# Substitutions in a minibinder against polyketide cyclase

The target is a polyketide cyclase from Actinomycetes.

Target sequence: MESEHGSAEYGSIERELHVDASPEVVFEVLSKPEYIRDWWSAENDVEPTAGATGRLTWTDEGGGESKSEPFTVVEADPPRTFSFRWTYDESRTGGAGTPAGPGNSLLVTFELVPSGEGTTVRFRETGYRERGWEAALLEAYYNDHRQGWDFYLARLAACADRLAATR

Starting binder: MRRIDFRFGRRLYRPMIRGIRRASGNPRLLRELLRVFREFQRAFAEFNRNGGRPDERLRRAIEEVERALREASEELR

Structure prediction before any mutation:
């Protein structure tokens, strides 16, 4: 029996932030490859269309190993909603071509709400319990993503501010 | 002296997750890796909140991660 804040606490990551840019500008930042390259530091081929698939790639400095993640767009309803699945686990599929879903990937959802002349960005990453990770791995992945998103959401906001200033 | 920024700290996550996966059948090693990784994550979170200025807590936490990974590598061979 769990005695403290066990694996049940690792069900989702949720954040809310204000961005001094319109929802339309924020949606561009979320969904266009050049901006994803900027705030998320990933080479990518994102297409903001439900069902589209692609890859996000991070390269270590010094020529080390890179990280490459397949992703699938779940919803693209500009300027309101952008969602996708990533952290795809091939070991939990029946082979190549198995769709991204609750048992083999995490779901990221951005909801963009107009707020004055800016945007309230509501971020969620869900699906952790459905991944079936053992408690130690669940904790490790959750904390990895929590710290990563805290860092990268701040960069997303800065990217949107810069783009808005040029308009 | 090593320069500690966000990218440096992030490079430690992949080896730690691999170590935790490999240690799943070794409860003592798993507890040690988790203890060290949790302290690192706390120190790294504070570092990021404080504008990326490394402190002694973070430096010690990084050293402990590196030590624990070496010991895990040796024990799991």
């Amino acid at each position: 029996m769990e005695s403290e804040h066990g694996s049940a606490e690792y069900g989702s990551i949720e954040r809310e932030l204000h961005v001094d840019a319109s929802p339309e500008v924020v949606f561009e930042v979320l969904s266009k490859p050049e901006y994803i390259r900027d705030w998320w530091s990933a080479e990518n081929d994102v297409e903001p269309t439900a069902g589209a698939t692609g890859r996000l790639t991070w390269t270590d400095e010094g020529g080390g190993e890179s990280k490459s993640e397949p992703f699938t767009v779940v919803e693209a309803d500009p300027p309101r909603t952008f969602s996708f699945r990533w952290t795809y686990d091939e070991s939990r599929t029946g082979g190549a071509g198995t769709p991204a879903g609750p048992g083999n990937s995490l779901l990221v959802t951005f909801e963009l709400v107009p707020s004055g002349e800016g945007t309230t960005v509501r971020f969620r990453e869900t699906g952790y319990r459905e991944r079936g990770w053992e408690a130690a791995l669940l904790e490790a992945y959750y904390n990895d993503h929590r710290q990563g998103w805290d860092f990268y959401l701040a960069r997303l906001a800065a990217c949107a501010d810069r783009l808005a200033a040029t308009r | 002296m090593r320069r500690i920024d966000f990218r440096f700290g992030r490079r430690l996550y992949r080896p730690m997750i691999r170590g935790i996966r490999r240690a799943s059948g070794n409860p003592r090693l798993l507890r040690e890796l988790l203890r060290v990784f949790r302290e690192f994550q706390r120190a790294f979170a504070e570092f990021n909140r404080n504008g990326g200025r490394p402190d002694e807590r973070l430096r010690r936490a990084i050293e402990e991660v590196e030590r624990a990974l070496r010991e895990a590598s040796e024990e799991l061979r």

All structures and binding outcomes here are computed predictions, not measurements.

## Around the target's Gln147 and Leu137

The first design puts serine in place of Ala45, a residue on the binder's second helix that only grazes target Gln147. Predicted binding is about the same, so the starting sequence remains the working design. The serine brushes target Arg146 and Gln147 without forming a hydrogen bond, so its hydroxyl probably adds little here.

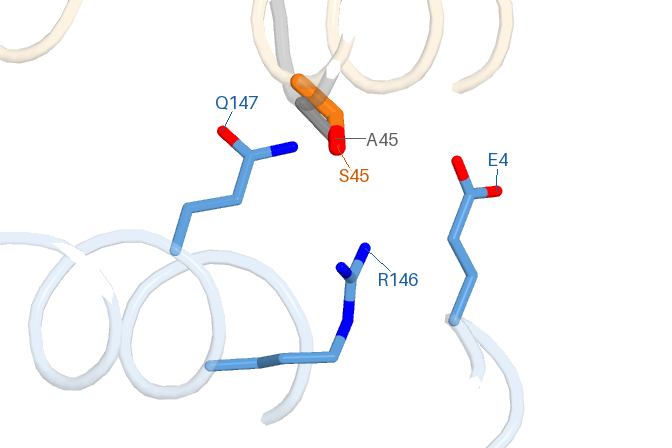
Serine (orange) in place of binder Ala45 (gray), with target Glu4, Arg146 and Gln147 in blue. Throughout, dashed lines are the polar contacts of just the one model drawn; the description keeps to bonds found in a majority of the models.

Next is glutamate in place of Arg21, which sits on the binder's first helix, rests against target Leu137 and hydrogen-bonds to target Tyr141. Predicted binding is stronger, and this becomes the working design. Glu21 keeps the leucine contact and forms a salt bridge with target Arg92, while binder Arg18 picks up target Asp89 and Ser91. A negative charge likely suits the neighborhood of Arg92 better than another positive one.

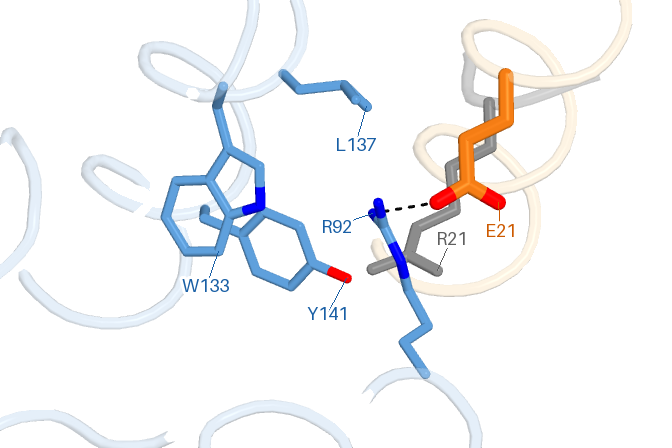
Glutamate in place of binder Arg21, with target Arg92, Trp133, Leu137 and Tyr141.

Serine in place of Ala45 now returns on this background, where the alanine still only skims target Gln147. This time the design is expected to be a far stronger binder, and the serine is kept. Its hydroxyl hydrogen-bonds to Gln147. Perhaps Glu21 shifts how the binder sits enough to bring the pair into range; either way, a substitution's value can depend on the rest of the sequence.

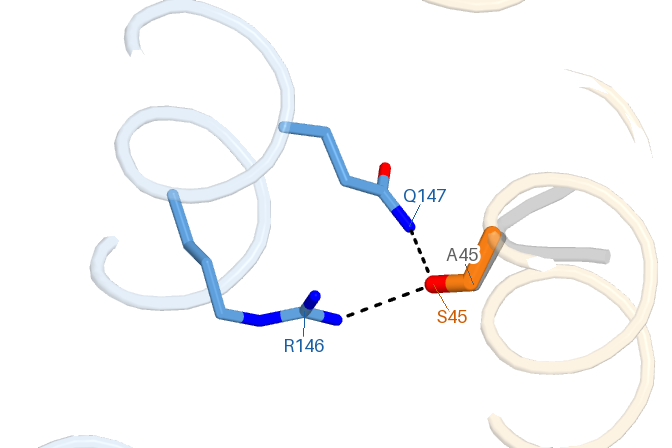
Serine in place of binder Ala45, with target Arg146 and Gln147.

## Aromatic contacts and salt bridges

Valine goes in place of Phe6, whose ring, on the binder's first helix, lies against target Phe151 and Tyr152. The predicted effect is strongly negative, and Phe6 stays. The variant cannot be placed reliably on the target, so its contacts are unknown. Valine is plausibly too short to reach the two aromatic rings.

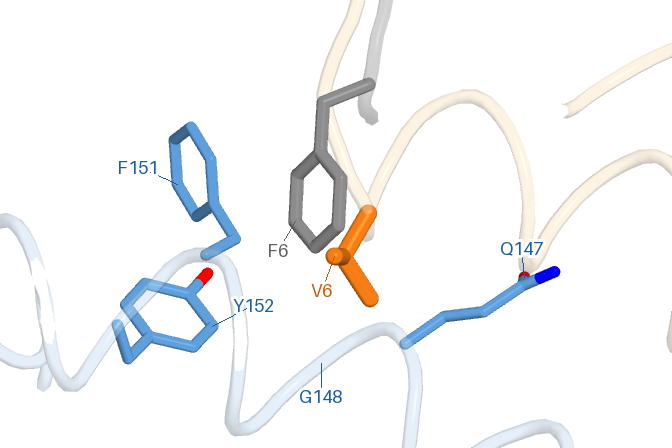
Valine in place of binder Phe6, with target Gln147, Gly148, Phe151 and Tyr152.

On the binder's second helix, asparagine takes the place of Arg38, the salt-bridge partner of target Glu139. By the model, this design is far less likely to bind, and it is dropped. No dependable bound structure emerges, but a short, neutral amide presumably cannot replace that charge pair.

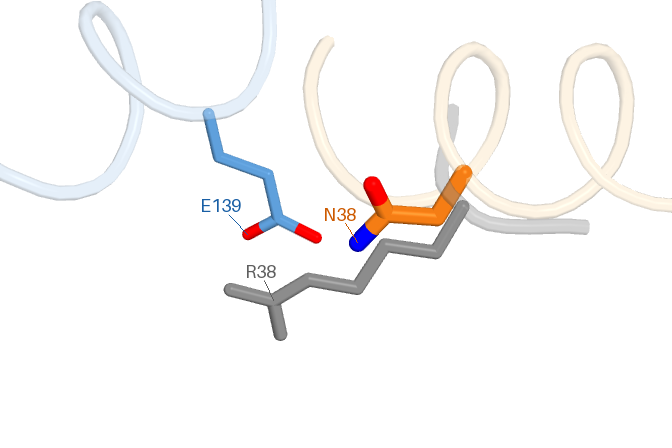
Asparagine in place of binder Arg38, with target Glu139.

Another design has tryptophan in place of Phe6, again changing the binder's contact with target Phe151 and Tyr152. Predicted binding is much weaker, so the working design is unchanged. The binding geometry is again uncertain. Taken with valine, this suggests that the site needs phenylalanine's size and shape, and that an aromatic ring alone is not enough.

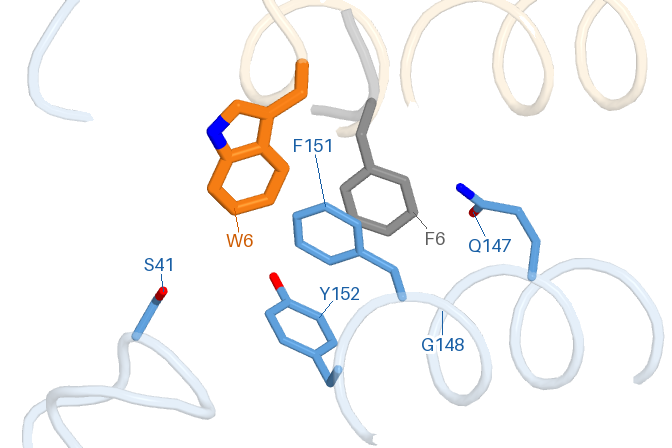
Tryptophan in place of binder Phe6, with target Ser41, Gln147, Gly148, Phe151 and Tyr152.

Tyrosine in place of Glu21 changes the binder residue that pairs with target Arg92 and touches target Leu137. A far weaker binder is expected, and Glu21 is retained. The model settles on no trustworthy arrangement for this complex. Of the three residues tried here, only glutamate complements Arg92's charge, which may explain the preference.

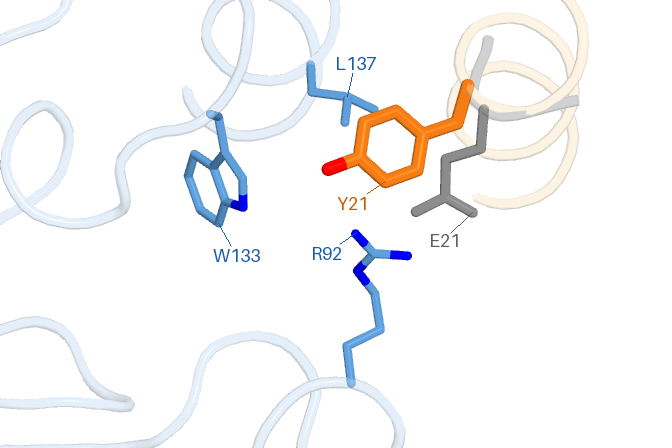
Tyrosine in place of binder Glu21, overlaid on the earlier design's pose, with target Arg92, Trp133 and Leu137.

Then comes leucine in place of Phe44, which leans on target Gln147 from the binder's second helix. Predicted binding weakens sharply, so the phenylalanine stays. Leucine hardly reaches Gln147; elsewhere, binder Tyr13 loses target Asn143 and binder Phe37 gains target Ala140. The broad ring probably covers the glutamine in a way the smaller side chain cannot.

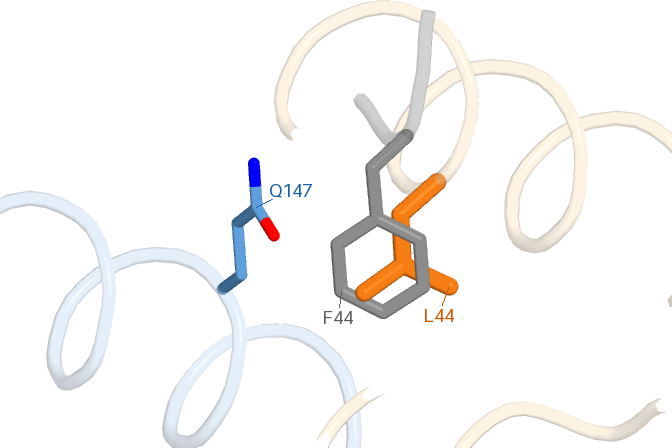
Leucine in place of binder Phe44, with target Gln147.

## Along the target helix from Ala136 to Gln147

Methionine goes in place of Leu34, a second-helix binder residue in contact with target Ala136. The predicted effect is positive, and Met34 joins the working design. It holds on to Ala136 and also reaches target Glu139, likely because its longer, flexible chain can lie along more of the helix surface.

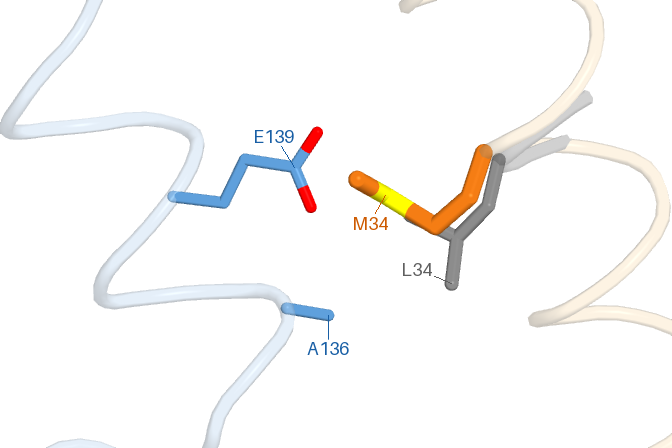
Methionine in place of binder Leu34, with target Ala136 and Glu139.

Two turns along the same binder helix, aspartate takes the place of Gln41. The glutamine touches and hydrogen-bonds to target Asn143, and has a backbone hydrogen bond to target Gln147. The model makes this design more likely to bind, and it is carried forward.

Asp41 gives up those hydrogen bonds but stays against Asn143 and forms a salt bridge with target Arg146, a plausible source of the gain. The binder's first helix adjusts too: Arg10 bonds to the backbone of target Asp144, Arg14 gains target Lys67 and Glu69, and Tyr13 loses its contact with Asn143 and its hydrogen bond to Gln147.

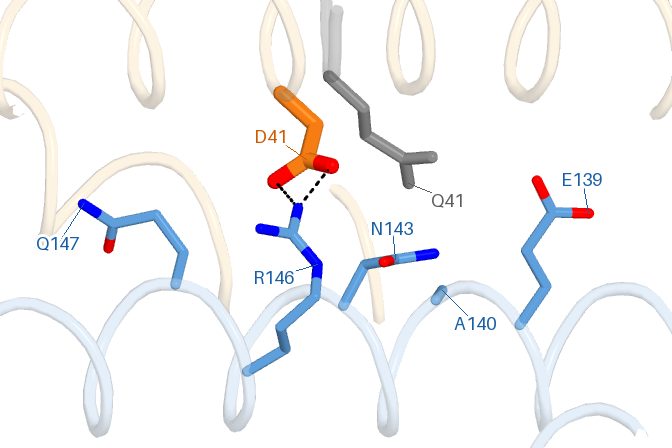
Aspartate in place of binder Gln41, with target Glu139, Ala140, Asn143, Arg146 and Gln147.

## The middle of the interface and its flanks

The next design has tyrosine in place of Ile17, which nestles against target Ala140, Tyr141 and Asp144 from the binder's first helix. Predicted binding is far weaker, and Ile17 remains. The tyrosine meets target Leu137, Ala140 and Tyr141 and hydrogen-bonds to Asp144, while binder Asp41 gains hydrogen bonds to target Gln147. However, binder Arg14 and Arg18 lose contact with target Lys67 and Arg92, respectively, so the larger ring may be nudging the helix out of position.

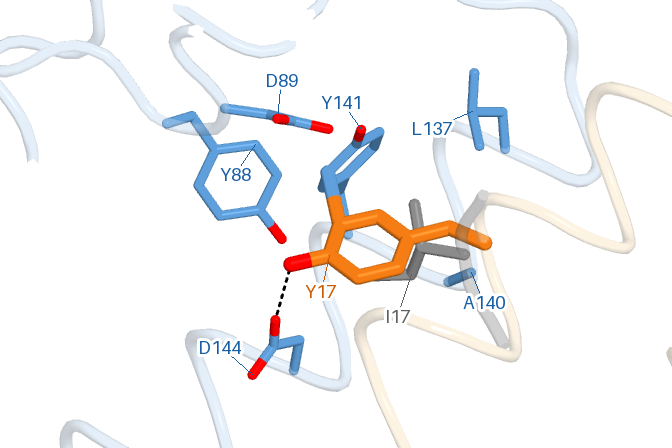
Tyrosine in place of binder Ile17, with target Tyr88, Asp89, Leu137, Ala140, Tyr141 and Asp144.

Next door on the binder, tyrosine goes in place of Arg18. On the target, this arginine forms salt bridges with Glu65 and Asp89, hydrogen-bonds to Ser91 and lies against the similarly charged Arg92. The predicted effect is neutral, so Arg18 stays. Tyrosine hydrogen-bonds to Asp89 and still touches Arg92; relief from charge repulsion may offset the lost salt bridges.

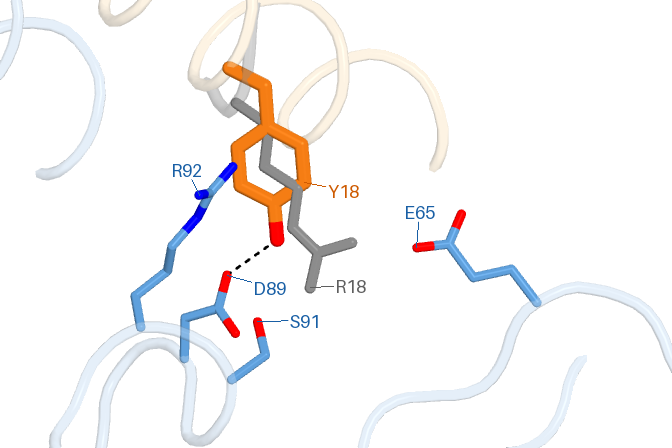
Tyrosine in place of binder Arg18, with target Glu65, Asp89, Ser91 and Arg92.

Leucine is then tried in place of binder Ser45, which by now hydrogen-bonds to target Arg146. By the model, binding is about as likely as before, and the working design keeps serine. Leucine rests on target Gln147, to which binder Asp41 also gains hydrogen bonds. These contacts seem to make up for the missing hydroxyl.

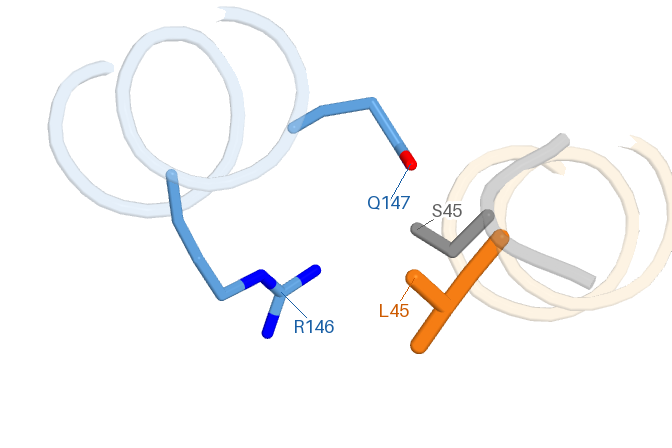
Leucine in place of binder Ser45, with target Arg146 and Gln147.

Tryptophan in place of Ile17 revisits the binder's contact with target Ala140, Tyr141 and Asp144. This design is expected to be a weaker binder and is set aside. Tryptophan keeps those partners, hydrogen-bonds to Asp144 and spreads to target Tyr88, Asp89 and Leu137. Yet binder Arg14 and Arg18 lose the same contacts as with tyrosine at position 17, again suggesting that bulk here unsettles the neighbors.

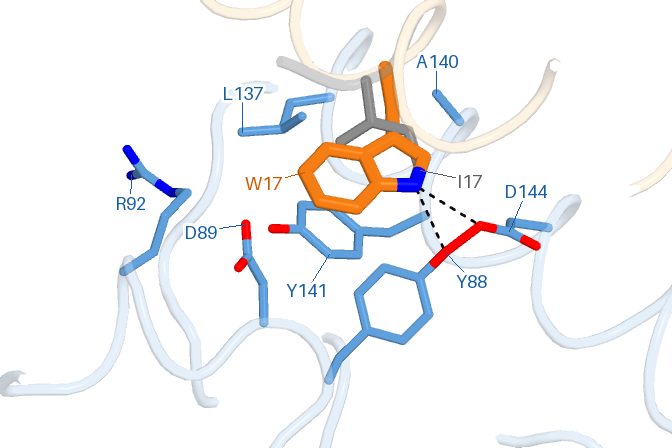
Tryptophan in place of binder Ile17, with target Tyr88, Asp89, Arg92, Leu137, Ala140, Tyr141 and Asp144.

## The target loops near Asp60 and Ser41

Glutamine takes the place of Arg11, a first-helix binder residue that touches target Gly62 and forms a salt bridge with target Asp60. Predicted binding hardly changes, and Arg11 is kept. The glutamine makes only glancing contact with target Gly64. The salt bridge apparently contributes little, perhaps because the loop is flexible or exposed to water.

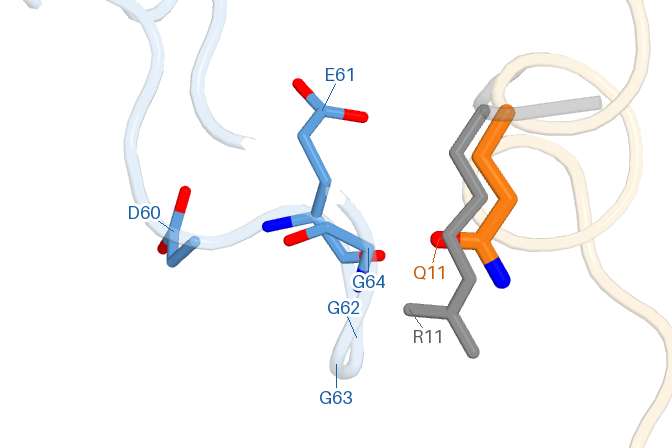
Glutamine in place of binder Arg11, with target Asp60, Glu61, Gly62, Gly63 and Gly64.

One turn earlier on the binder, glutamine goes in place of Arg7, which lightly brushes target Ser41. The design is expected to bind about equally well, so the working design stands. Gln7 just grazes target Tyr152, and there is probably little to lose when neither side chain is much engaged.

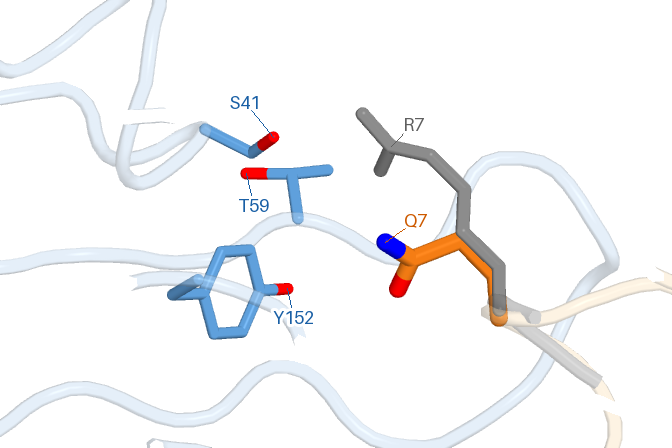
Glutamine in place of binder Arg7, with target Ser41, Thr59 and Tyr152.

## The whole interface

The best design overall carries Glu21, Met34, Asp41 and Ser45. Its predicted binding is far stronger than the starting binder's, and its interface is modelled with confidence.

Final binder: MRRIDFRFGRRLYRPMIRGIERASGNPRLLRELMRVFREFDRAFSEFNRNGGRPDERLRRAIEEVERALREASEELR

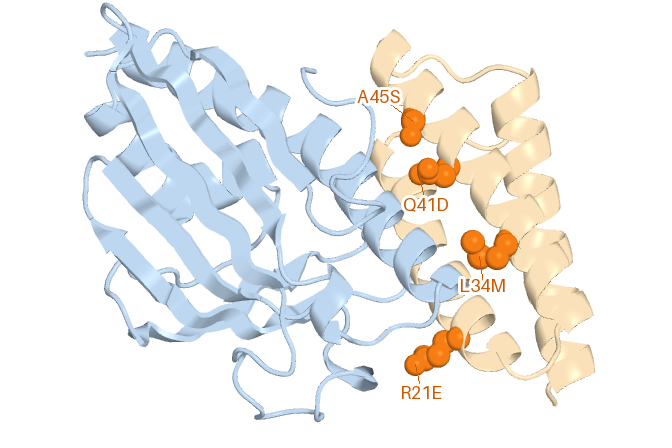
The final complex, with the target in pale blue, the binder in pale orange and the side chains that differ from the start as orange spheres.

The predictions favor a binder that matches the target's charges: glutamate at 21 for target Arg92, arginine at 38 for target Glu139, and aspartate at 41 for target Arg146. They also favor well-fitted nonpolar side chains, with phenylalanine at 6 and 44, compact isoleucine at 17 and flexible methionine at 34.

At binder position 45, serine is preferred to alanine once Glu21 is present, and leucine does about as well as serine in the final background. Positions 7 and 11 tolerate glutamine, and 18 tolerates tyrosine. The changes to avoid, by the model, are removing the charge at 21 or 38, shrinking either phenylalanine, enlarging Phe6, and putting a large aromatic ring at 17, even when it adds contacts.